Varying a minibinder against a PadR family regulator

The binder covers a surface with two parts: a helical patch dotted with tyrosines and charged side chains, and neighboring strands that carry a tryptophan and are joined by a loop. This surface belongs to a transcription regulator PadR N-terminal domain-containing protein from Euryarchaeota.

Target sequence, possibly one domain of the protein: MGNREKVLKRLRKEIRSGIYSYAVLNILENGEMHGYAIRKSFENLSSGEFVPSEGALYDLLKRLQKQGLVESFWVEDTRPRKCYRLTELGKVVLKDLRREISILRNVIEKVEEVKEWKI

Starting minibinder, 93 residues: SKEKERQILAKMKVLLEQVKKIASSPDADSPENIAKLKALMRQLASLILPQYANEFIRYLSALLNSADLPADDFRDMYKGVSPYVKSREKELQ

Predicted starting complex, target first:
């Protein structure tokens, strides 16, 4: 087992964990969805390369619900499904997060372009 | 078989009544009662037939492995399991 792969796996997880919340909020802006559909949206958008595990997704949804950003409800059917939607606070926070992500995107671009020495 | 599933559903109804009773009690959030609720809900989850509710089983498993699981979550899980039982009973009539 290569040390490089272990380090990469760790850093990849760190990078992704902060973005999954933002991704879920954007996915739910399009309408209420059950958990399977949310996970499928990650698969479709990323061709499978950026998908939280089922456990991680449901832990995240529970946290977002506790924070008041998301609410859940049961859809009655022959197959019970729990659906999720943004709260009004969730919509406001998503708008603020878009600004923060826009700033982050610009910073990352500048970091990758650094070619001058600074003293 | 239909008869085997009827026996499973009958057992699930008994377990659901126990969940409802404990989760509705004044001391539902005590560590003792949370442990009982976890055990009951794990039994219920094991009795759900995957071909009818695979995604629901995955949802229950994810919650039951959570470190923070108050009695309100068991009342919510009850709202999911009870309709499953009703739906399966109707199918078997």
């Amino acid at each position: 087992m290569g040390n490089r792969e272990k380090v990469l796996k760790r850093l990849r997880k760190e990078i992704r964990s902060g973005i999954y919340s933002y991704a879920v909020l954007n996915i739910l802006e399009n309408g209420e969805m059950h958990g399977y559909a949310i996970r499928k949206s990650f698969e479709n958008l990323s061709s499978g390369e950026f998908v939280p595990s089922e456990g991680a997704l449901y832990d995240l949804l529970k946290r977002l619900q506790k924070q008041g950003l998301v609410e859940s409800f049961w859809v009655e059917d022959t197959r019970p499904r729990k659906c999720y939607r943004l709260t009004e606070l969730g919509k406001v926070v998503l708008k603020d997060l878009r600004r923060e992500i826009s700033i982050l995107r610009n910073v990352i671009e500048k970091v990758e372009e650094v070619k001058e020495w600074k003293i | 078989s239909k008869e085997k599933e009827r026996q499973i559903l009958a057992k699930m109804k008994v377990l659901l009544e126990q969940v409802k009773k404990i989760a509705s009690s004044p001391d539902a959030d005590s560590p003792e009662n949370i442990a009982k609720l976890k055990a009951l809900m794990r039994q219920l989850a094991s009795l759900i037939l995957p071909q009818y509710a695979n995604e629901f089983i995955r949802y229950l498993s994810a919650l039951l492995n959570s470190a923070d699981l108050p009695a309100d979550d068991f009342r919510d899980m009850y709202k999911g399991v009870s309709p499953y039982v009703k739906s399966r009973e109707k199918e078997l009539q």

The binder meets the target mainly through its third and fourth helices and the loop between them. Each step mutates the baseline, meaning the best design so far, and every mutation is in the binder. All structures and outcomes here are computed predictions, with no binding measurements behind them.

1. Ser66→Asn and Pro70→Asp both sit in the connecting loop. Ser66 grazes target Lys62, while Pro70 has no lasting contact. The pair comes out ahead in the prediction and becomes the baseline. Asn66 hydrogen-bonds to target Asp59, and Asp70 has no steady partner. The new bond may help, but the two effects cannot be separated.

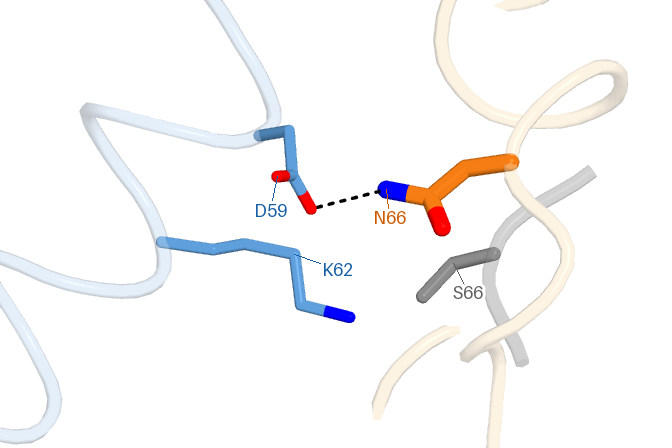
Ser66→Asn, with the old side chain in gray, the new one in orange, and target Asp59 and Lys62 in blue. Throughout, dashed lines are the polar contacts of just the one model drawn; the description keeps to bonds found in a majority of the models.

2. Glu55→Ile replaces a helix 3 residue that rests against target Tyr36. The modelled interaction gets weaker, and the baseline stays. The variant cannot be placed reliably on the target, so its contacts are unknown. Isoleucine branches close to the backbone, which may fit this helical site poorly.

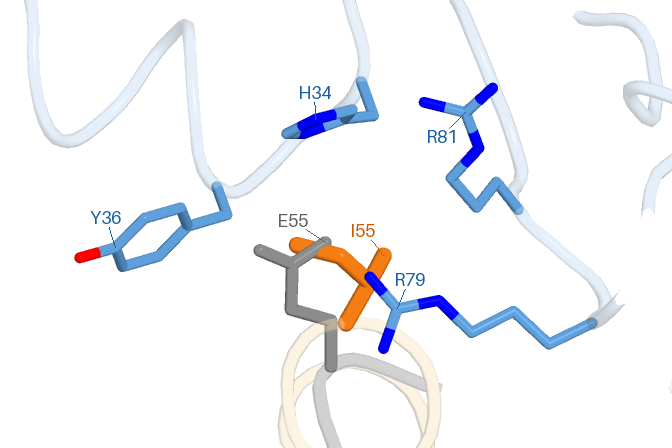
Glu55→Ile with target His34, Tyr36, Arg79 and Arg81.

3. Phe56→Ile and Arg58→Lys in helix 3 accompany Gly80→Gln in helix 4. Phe56 lies against target Trp74 and Pro80, which Gly80 only brushes, and Arg58 forms a salt bridge with target Glu54. The set is predicted to be severely damaging and is dropped. No dependable binding geometry emerges. Losing the aromatic ring is one possible cause among several.

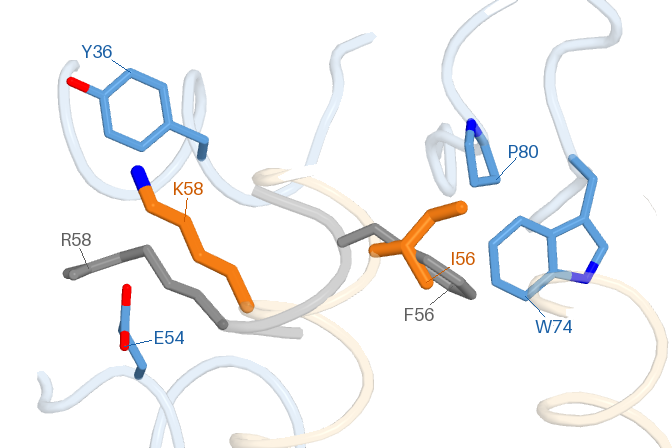
Arg58→Lys and Phe56→Ile, overlaid on the earlier pose, with target Tyr36, Glu54, Trp74 and Pro80.

4. Tyr59→Arg and Ala62→Lys add positive charges to helix 3. Tyr59 contacts target Tyr58, Trp74 and Lys82, hydrogen-bonding to the last, while Ala62 sits against target Glu54 and Tyr58. This variant falls far behind in the prediction. Its placement is uncertain, but arginine may repel target Lys82, and lysine may crowd the space that alanine fills.

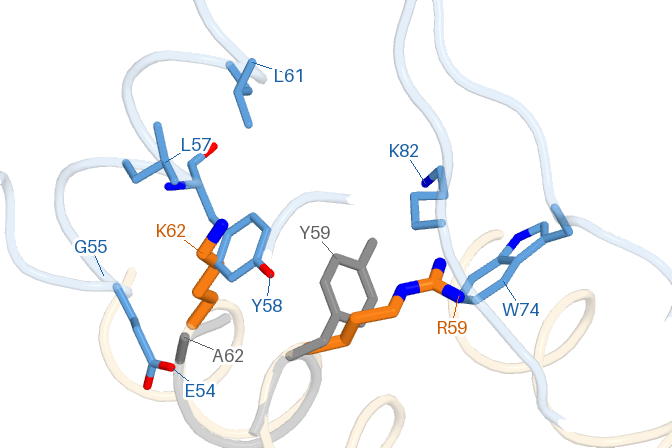
Tyr59→Arg and Ala62→Lys, overlaid on the earlier pose, with target Glu54, Tyr58, Trp74 and Lys82.

5. Pro83→Ile changes a helix 4 residue with no consistent target contact. The modelled interaction gets much stronger, and the mutation is kept. Ile83 nestles against target Trp74, Glu76 and Pro80, while binder Lys79 and Ser87 gain packing with target Trp74 and Thr78, respectively. Isoleucine probably adds buried nonpolar surface, and removing proline may also steady the helix.

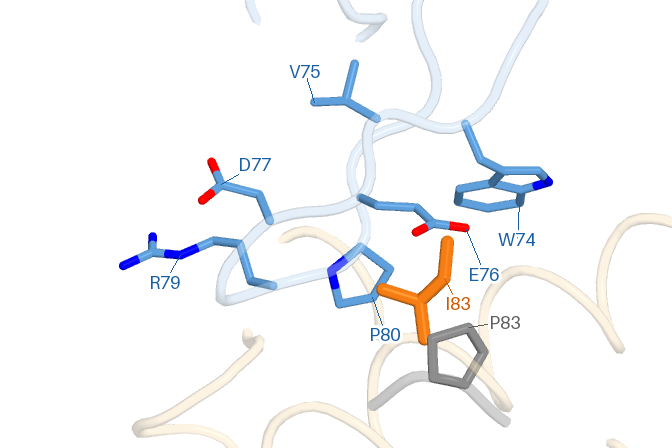
Pro83→Ile with target Trp74, Glu76 and Pro80.

6. Leu63→Arg alters a helix 3 residue in light contact with target Tyr58. It is predicted to be tolerated, with no real gain, and is not kept. Arg63 lands near the similarly charged target Lys82, while binder Glu55 gains a salt bridge to target Arg81. Repulsion and attraction may roughly cancel.

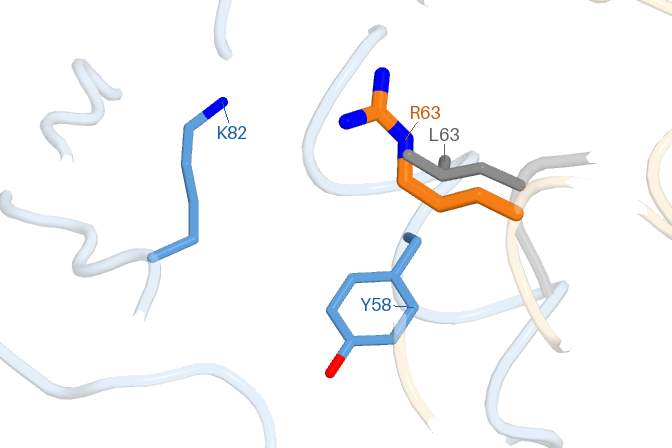
Leu63→Arg with target Tyr58 and Lys82.

7. Phe56→Lys, Tyr59→Gln and Asp76→Asn change three residues around target Trp74. Asp76, in helix 4, hydrogen-bonds to that tryptophan and pairs with the charge of target Lys82. The prediction puts the variant far behind, without a trustworthy arrangement of the complex. Removing two rings and a charge plausibly dismantles the tryptophan's surroundings.

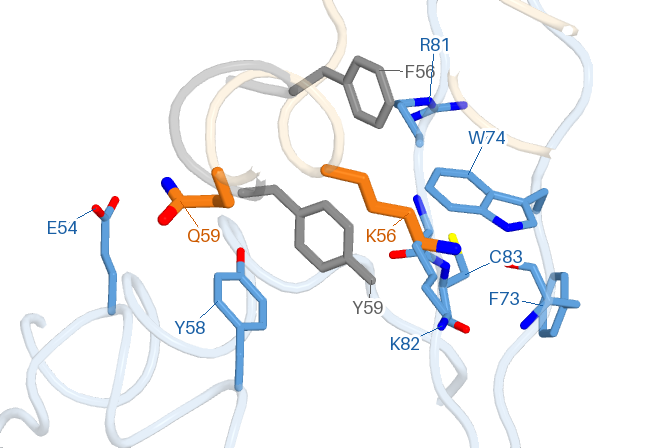
Tyr59→Gln and Phe56→Lys, overlaid on the earlier pose, with target Tyr58, Trp74 and Lys82.

8. Asn54→Pro affects a helix 3 position with no regular partner on the target. The predicted interaction is about the same, so the baseline stands. Pro54 skims target Arg79, and binder Glu55 forms a salt bridge with that arginine. These added contacts bring no evident benefit.

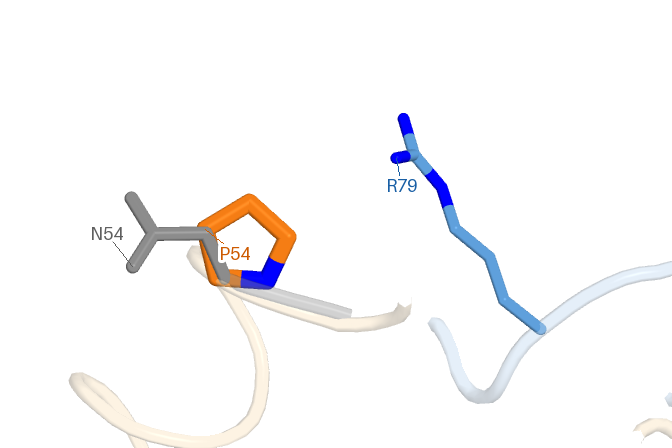
Asn54→Pro with target Arg79.

9. Phe56→Gln swaps the ring lying on target Trp74 and Pro80 for a polar amide. The modelled interaction gets much weaker. Gln56 still reaches target Trp74 but no longer Pro80. Despite new contacts elsewhere, binder Asp76 loses packing with target Trp74, binder Ile83 loses target Pro80, and binder Ser87 loses a hydrogen bond to target Thr78. The phenyl ring appears to help seat helix 4 as well as its own helix.

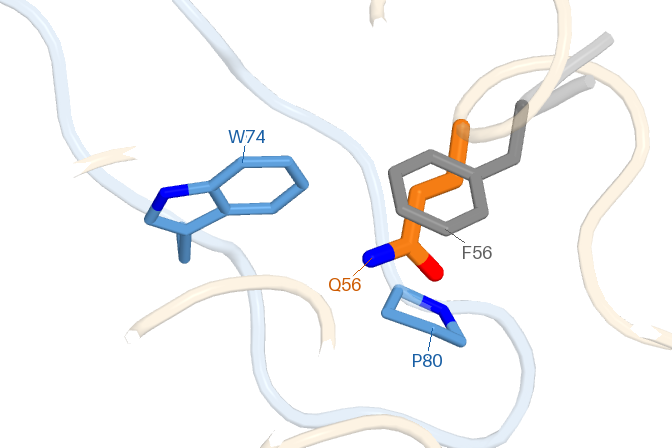
Phe56→Gln with target Trp74 and Pro80.

10. Tyr59→Gln, Leu63→Phe and Ile83→Lys span both helices. Tyr59 touches target Tyr58, Trp74 and Lys82, Leu63 grazes target Tyr58, and Ile83 covers target Trp74, Glu76 and Pro80. The combination is predicted to be highly damaging. The binder's position is unresolved, and lost packing at 59 and 83 is a reasonable but untested explanation.

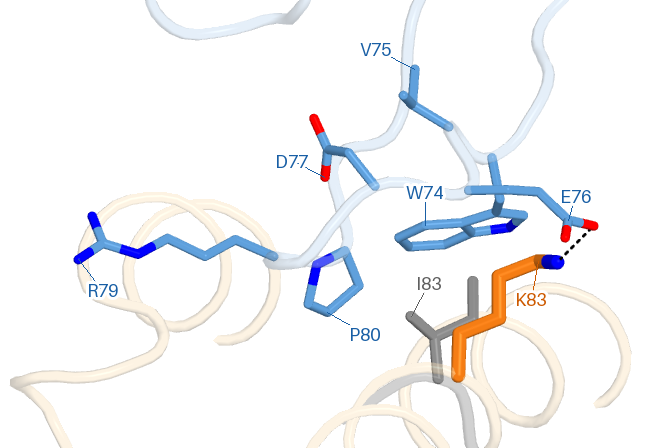
Ile83→Lys with target Trp74, Glu76 and Pro80.

11. Glu55→Tyr puts a ring where glutamate leans on target Tyr36. The result is level in the prediction, and Glu55 stays. Tyr55 makes the same contact, suggesting that the negative charge is dispensable and that isoleucine's difficulty in step 2 has more to do with shape.

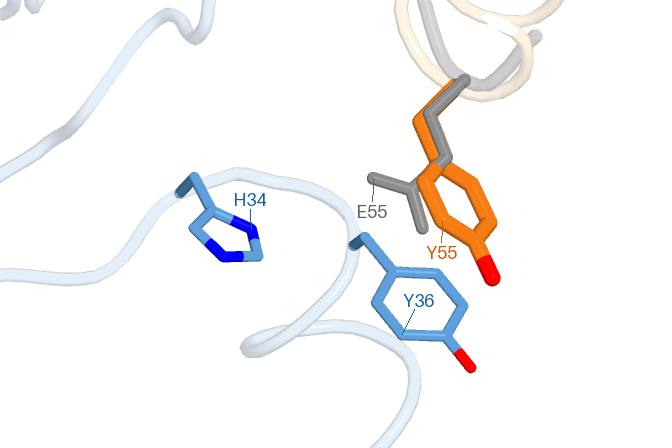
Glu55→Tyr with target His34 and Tyr36.

12. Asn66→His changes the loop residue bonded to target Asp59, and Lys79→Gly changes a helix 4 residue lying along target Trp74. Together they come out far behind in the prediction. Both contacts become marginal, and the binder's contacts around target Tyr58 rearrange. Glycine may also loosen the helix, though either mutation could be responsible.

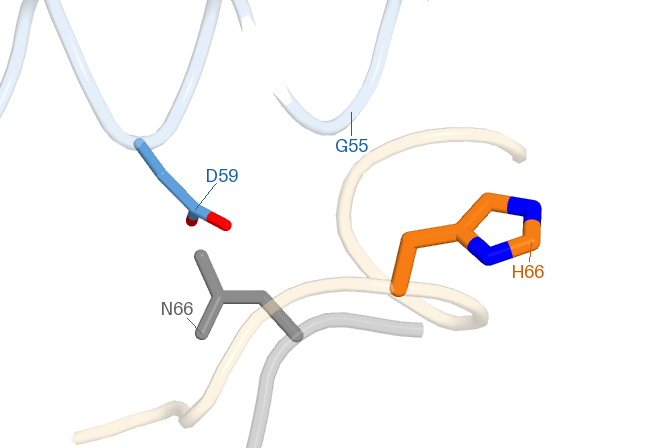
Asn66→His with target Gly55 and Asp59.

13. Arg58→Val and Asp76→Leu make two charged residues nonpolar. The originals form salt bridges with target Glu54 and Lys82, respectively, and Asp76 also holds target Trp74. Predicted binding weakens sharply. Val58 still touches target Glu54, and Leu76 retains only a backbone hydrogen bond to target Trp74. The missing salt bridges and tryptophan contacts probably contribute.

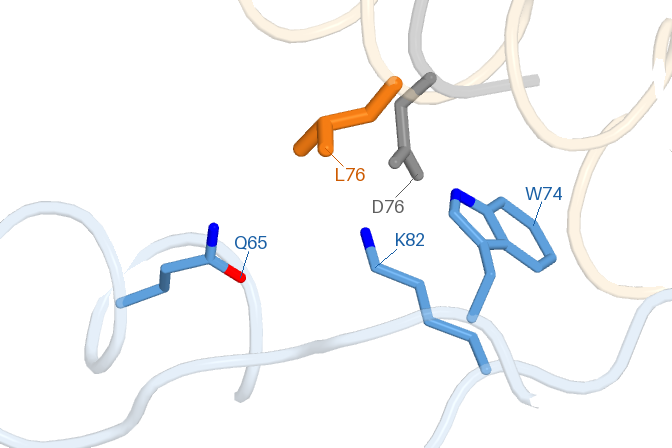
Asp76→Leu with target Gln65, Trp74 and Lys82.

14. Leu63→Arg comes with Asn66→Ser and Leu69→Ile in the loop. Leu63 and Leu69 lightly touch target Tyr58 and Lys62, respectively, and Asn66 bonds to target Asp59. The trio is predicted to be advantageous and becomes the baseline. Arg63 lies against target Tyr58 and forms a salt bridge with target Asp59, although it is near the positive target Lys62. Ser66 preserves the hydrogen bond, and Ile69 remains peripheral. Binder Asp70 gains a salt bridge to target Lys62, and binder Asp76 gains packing with target Lys82. The contrast with step 6 suggests that the loop influences which partners the arginine reaches, but no single mutation can take the credit.

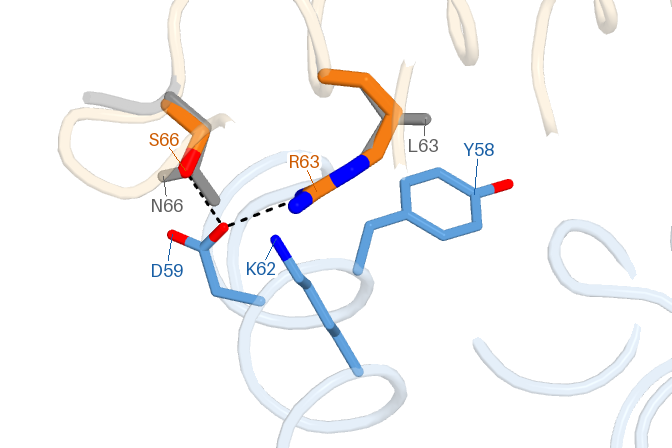
Leu63→Arg and Asn66→Ser with target Tyr58, Asp59 and Lys62.

15. Phe56→Tyr adds a hydroxyl to the ring on target Trp74 and Pro80, while Asp76→Ala shortens the partner of target Trp74 and Lys82. The modelled interaction becomes far weaker. Tyr56 keeps the ring's contacts, but Ala76 hardly reaches either partner, and binder Tyr59 slips off target Trp74. This points toward the loss of aspartate, without clearing the tyrosine.

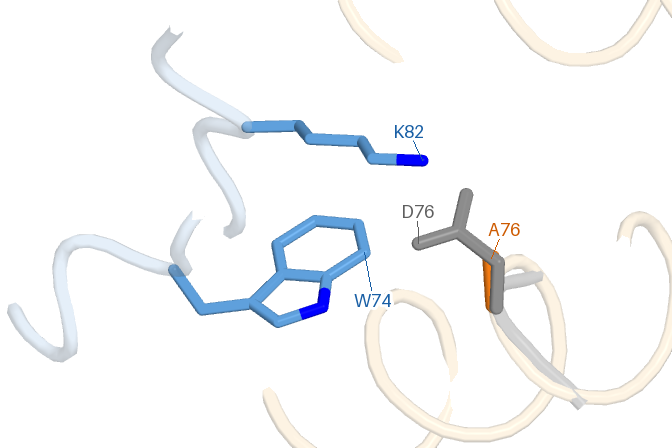
Asp76→Ala with target Trp74 and Lys82.

16. Lys79→Val replaces the long side chain beside target Trp74 with a short, branched one. The mutation is predicted to be tolerated, leaving the baseline unchanged. Val79 also rests on the tryptophan, so hydrocarbon contact probably matters more here than charge.

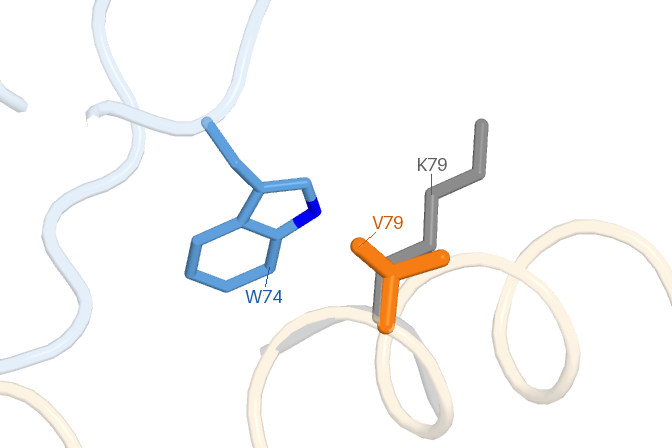
Lys79→Val with target Trp74.

17. Glu55→Met, Tyr59→Ile and Ser87→Arg arrive together. Glu55 touches target Tyr36, Tyr59 spans target Tyr58, Trp74 and Lys82, and Ser87 in helix 4 bonds to the backbone of target Thr78. The variant trails by a wide margin in the prediction. Met55 keeps its contact and Arg87 bonds to the backbone of target Asp77, but Ile59 finds no stable partner, and binder Arg63 loses its salt bridge. Removing the tyrosine seems the likeliest cause.

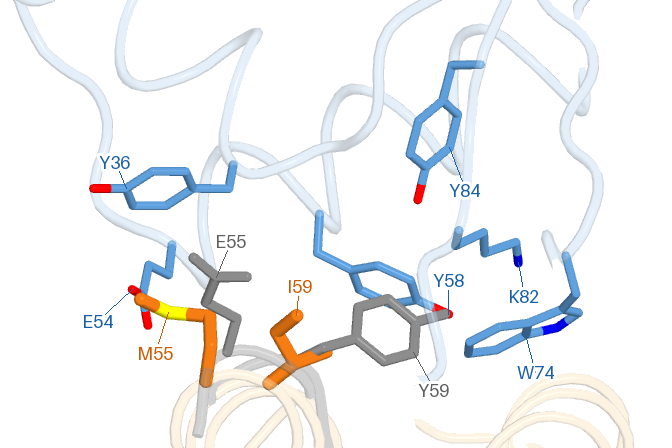
Tyr59→Ile and Glu55→Met with target Tyr36, Tyr58, Trp74 and Lys82.

18. Tyr52→Phe takes the hydroxyl off a loop residue that has a backbone hydrogen bond with target Arg79. Predicted binding is essentially unchanged, and Tyr52 stays. Phe52 only brushes the arginine, which suggests that the bond contributes little.

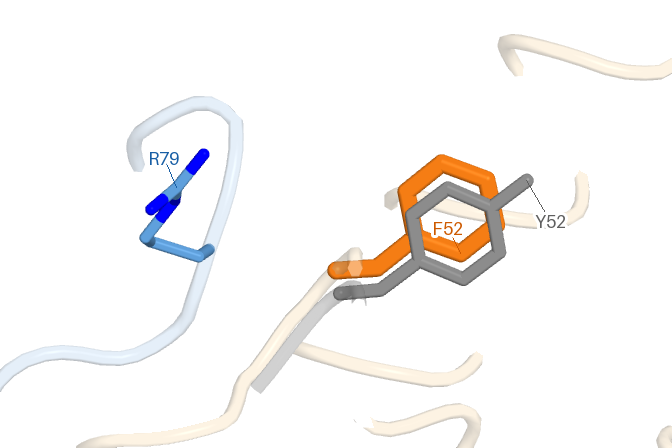
Tyr52→Phe with target Arg79.

19. Phe56→Tyr and Arg63→Ala join Asp73→Glu in helix 4. Phe56 covers target Trp74 and Pro80, Arg63 engages target Tyr58 and Asp59, and Asp73 pairs with target Lys62. The set is predicted to be strongly damaging. Tyr56 and Ala63 keep their packing, and Glu73 keeps its salt bridge while adding a hydrogen bond to target Tyr58. However, the salt bridge to target Asp59 disappears, binder Asp68 and Asp70 lose their bonds to target Lys62, and binder Asp76 loses its backbone bond to target Trp74. These losses may outweigh the gains, which include extra contacts from binder Ser66.

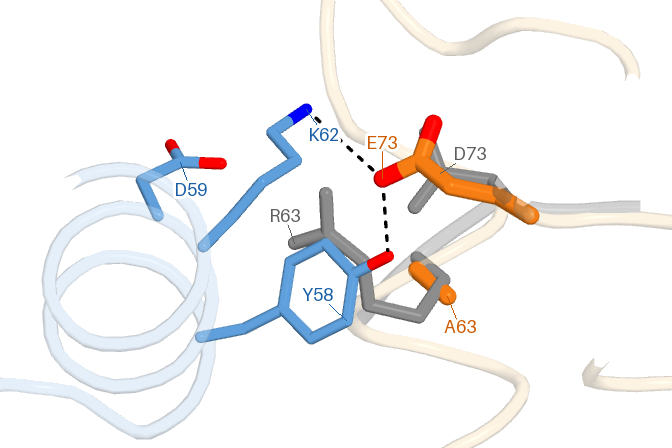
Asp73→Glu and Arg63→Ala with target Tyr58, Asp59 and Lys62.

The best design overall is the one from step 14, which comes out far ahead of the start in the prediction and has a confidently modelled interface. It carries Leu63→Arg, Leu69→Ile, Pro70→Asp and Pro83→Ile, with position 66 back at serine.

Final sequence: SKEKERQILAKMKVLLEQVKKIASSPDADSPENIAKLKALMRQLASLILPQYANEFIRYLSARLNSADIDADDFRDMYKGVSIYVKSREKELQ

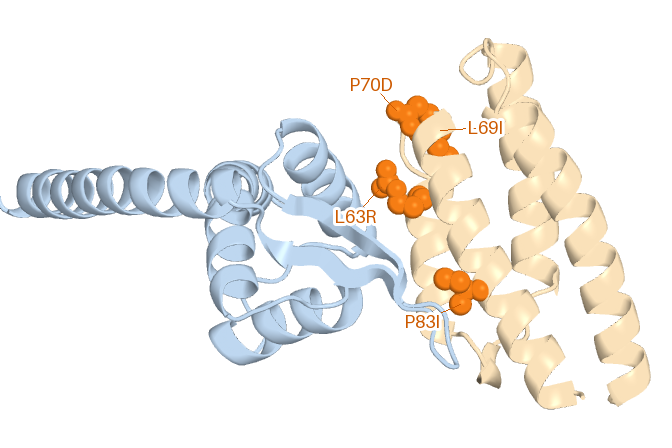
The final complex, with the target in pale blue, the binder in pale orange, and side chains that differ from the start as orange spheres.

The predictions favor a binder that surrounds target Trp74 and Pro80. Binder Phe56 and Ile83 have the clearest support, each from a single mutation. Binder Tyr59 and Asp76, which also engage target Lys82, look important too: every variant replacing either falls far behind, although always with other mutations present.

On the target's helical patch, the predictions favor complementary polar partners: binder Arg58 for target Glu54, binder Arg63 and a small hydrogen-bonding residue at 66 for target Asp59, and binder Asp70 and Asp73 for target Lys62. Their individual contributions remain uncertain. Elsewhere the binder has some freedom, accepting Phe52, Pro54, Tyr55 or Val79.

The models argue against a helix proline at binder position 83, isoleucine at 55, and flexible polar replacements for the ring at 56. With less certainty, they also discourage giving up the ring at 59, the aspartate at 76, or the side chain at 79.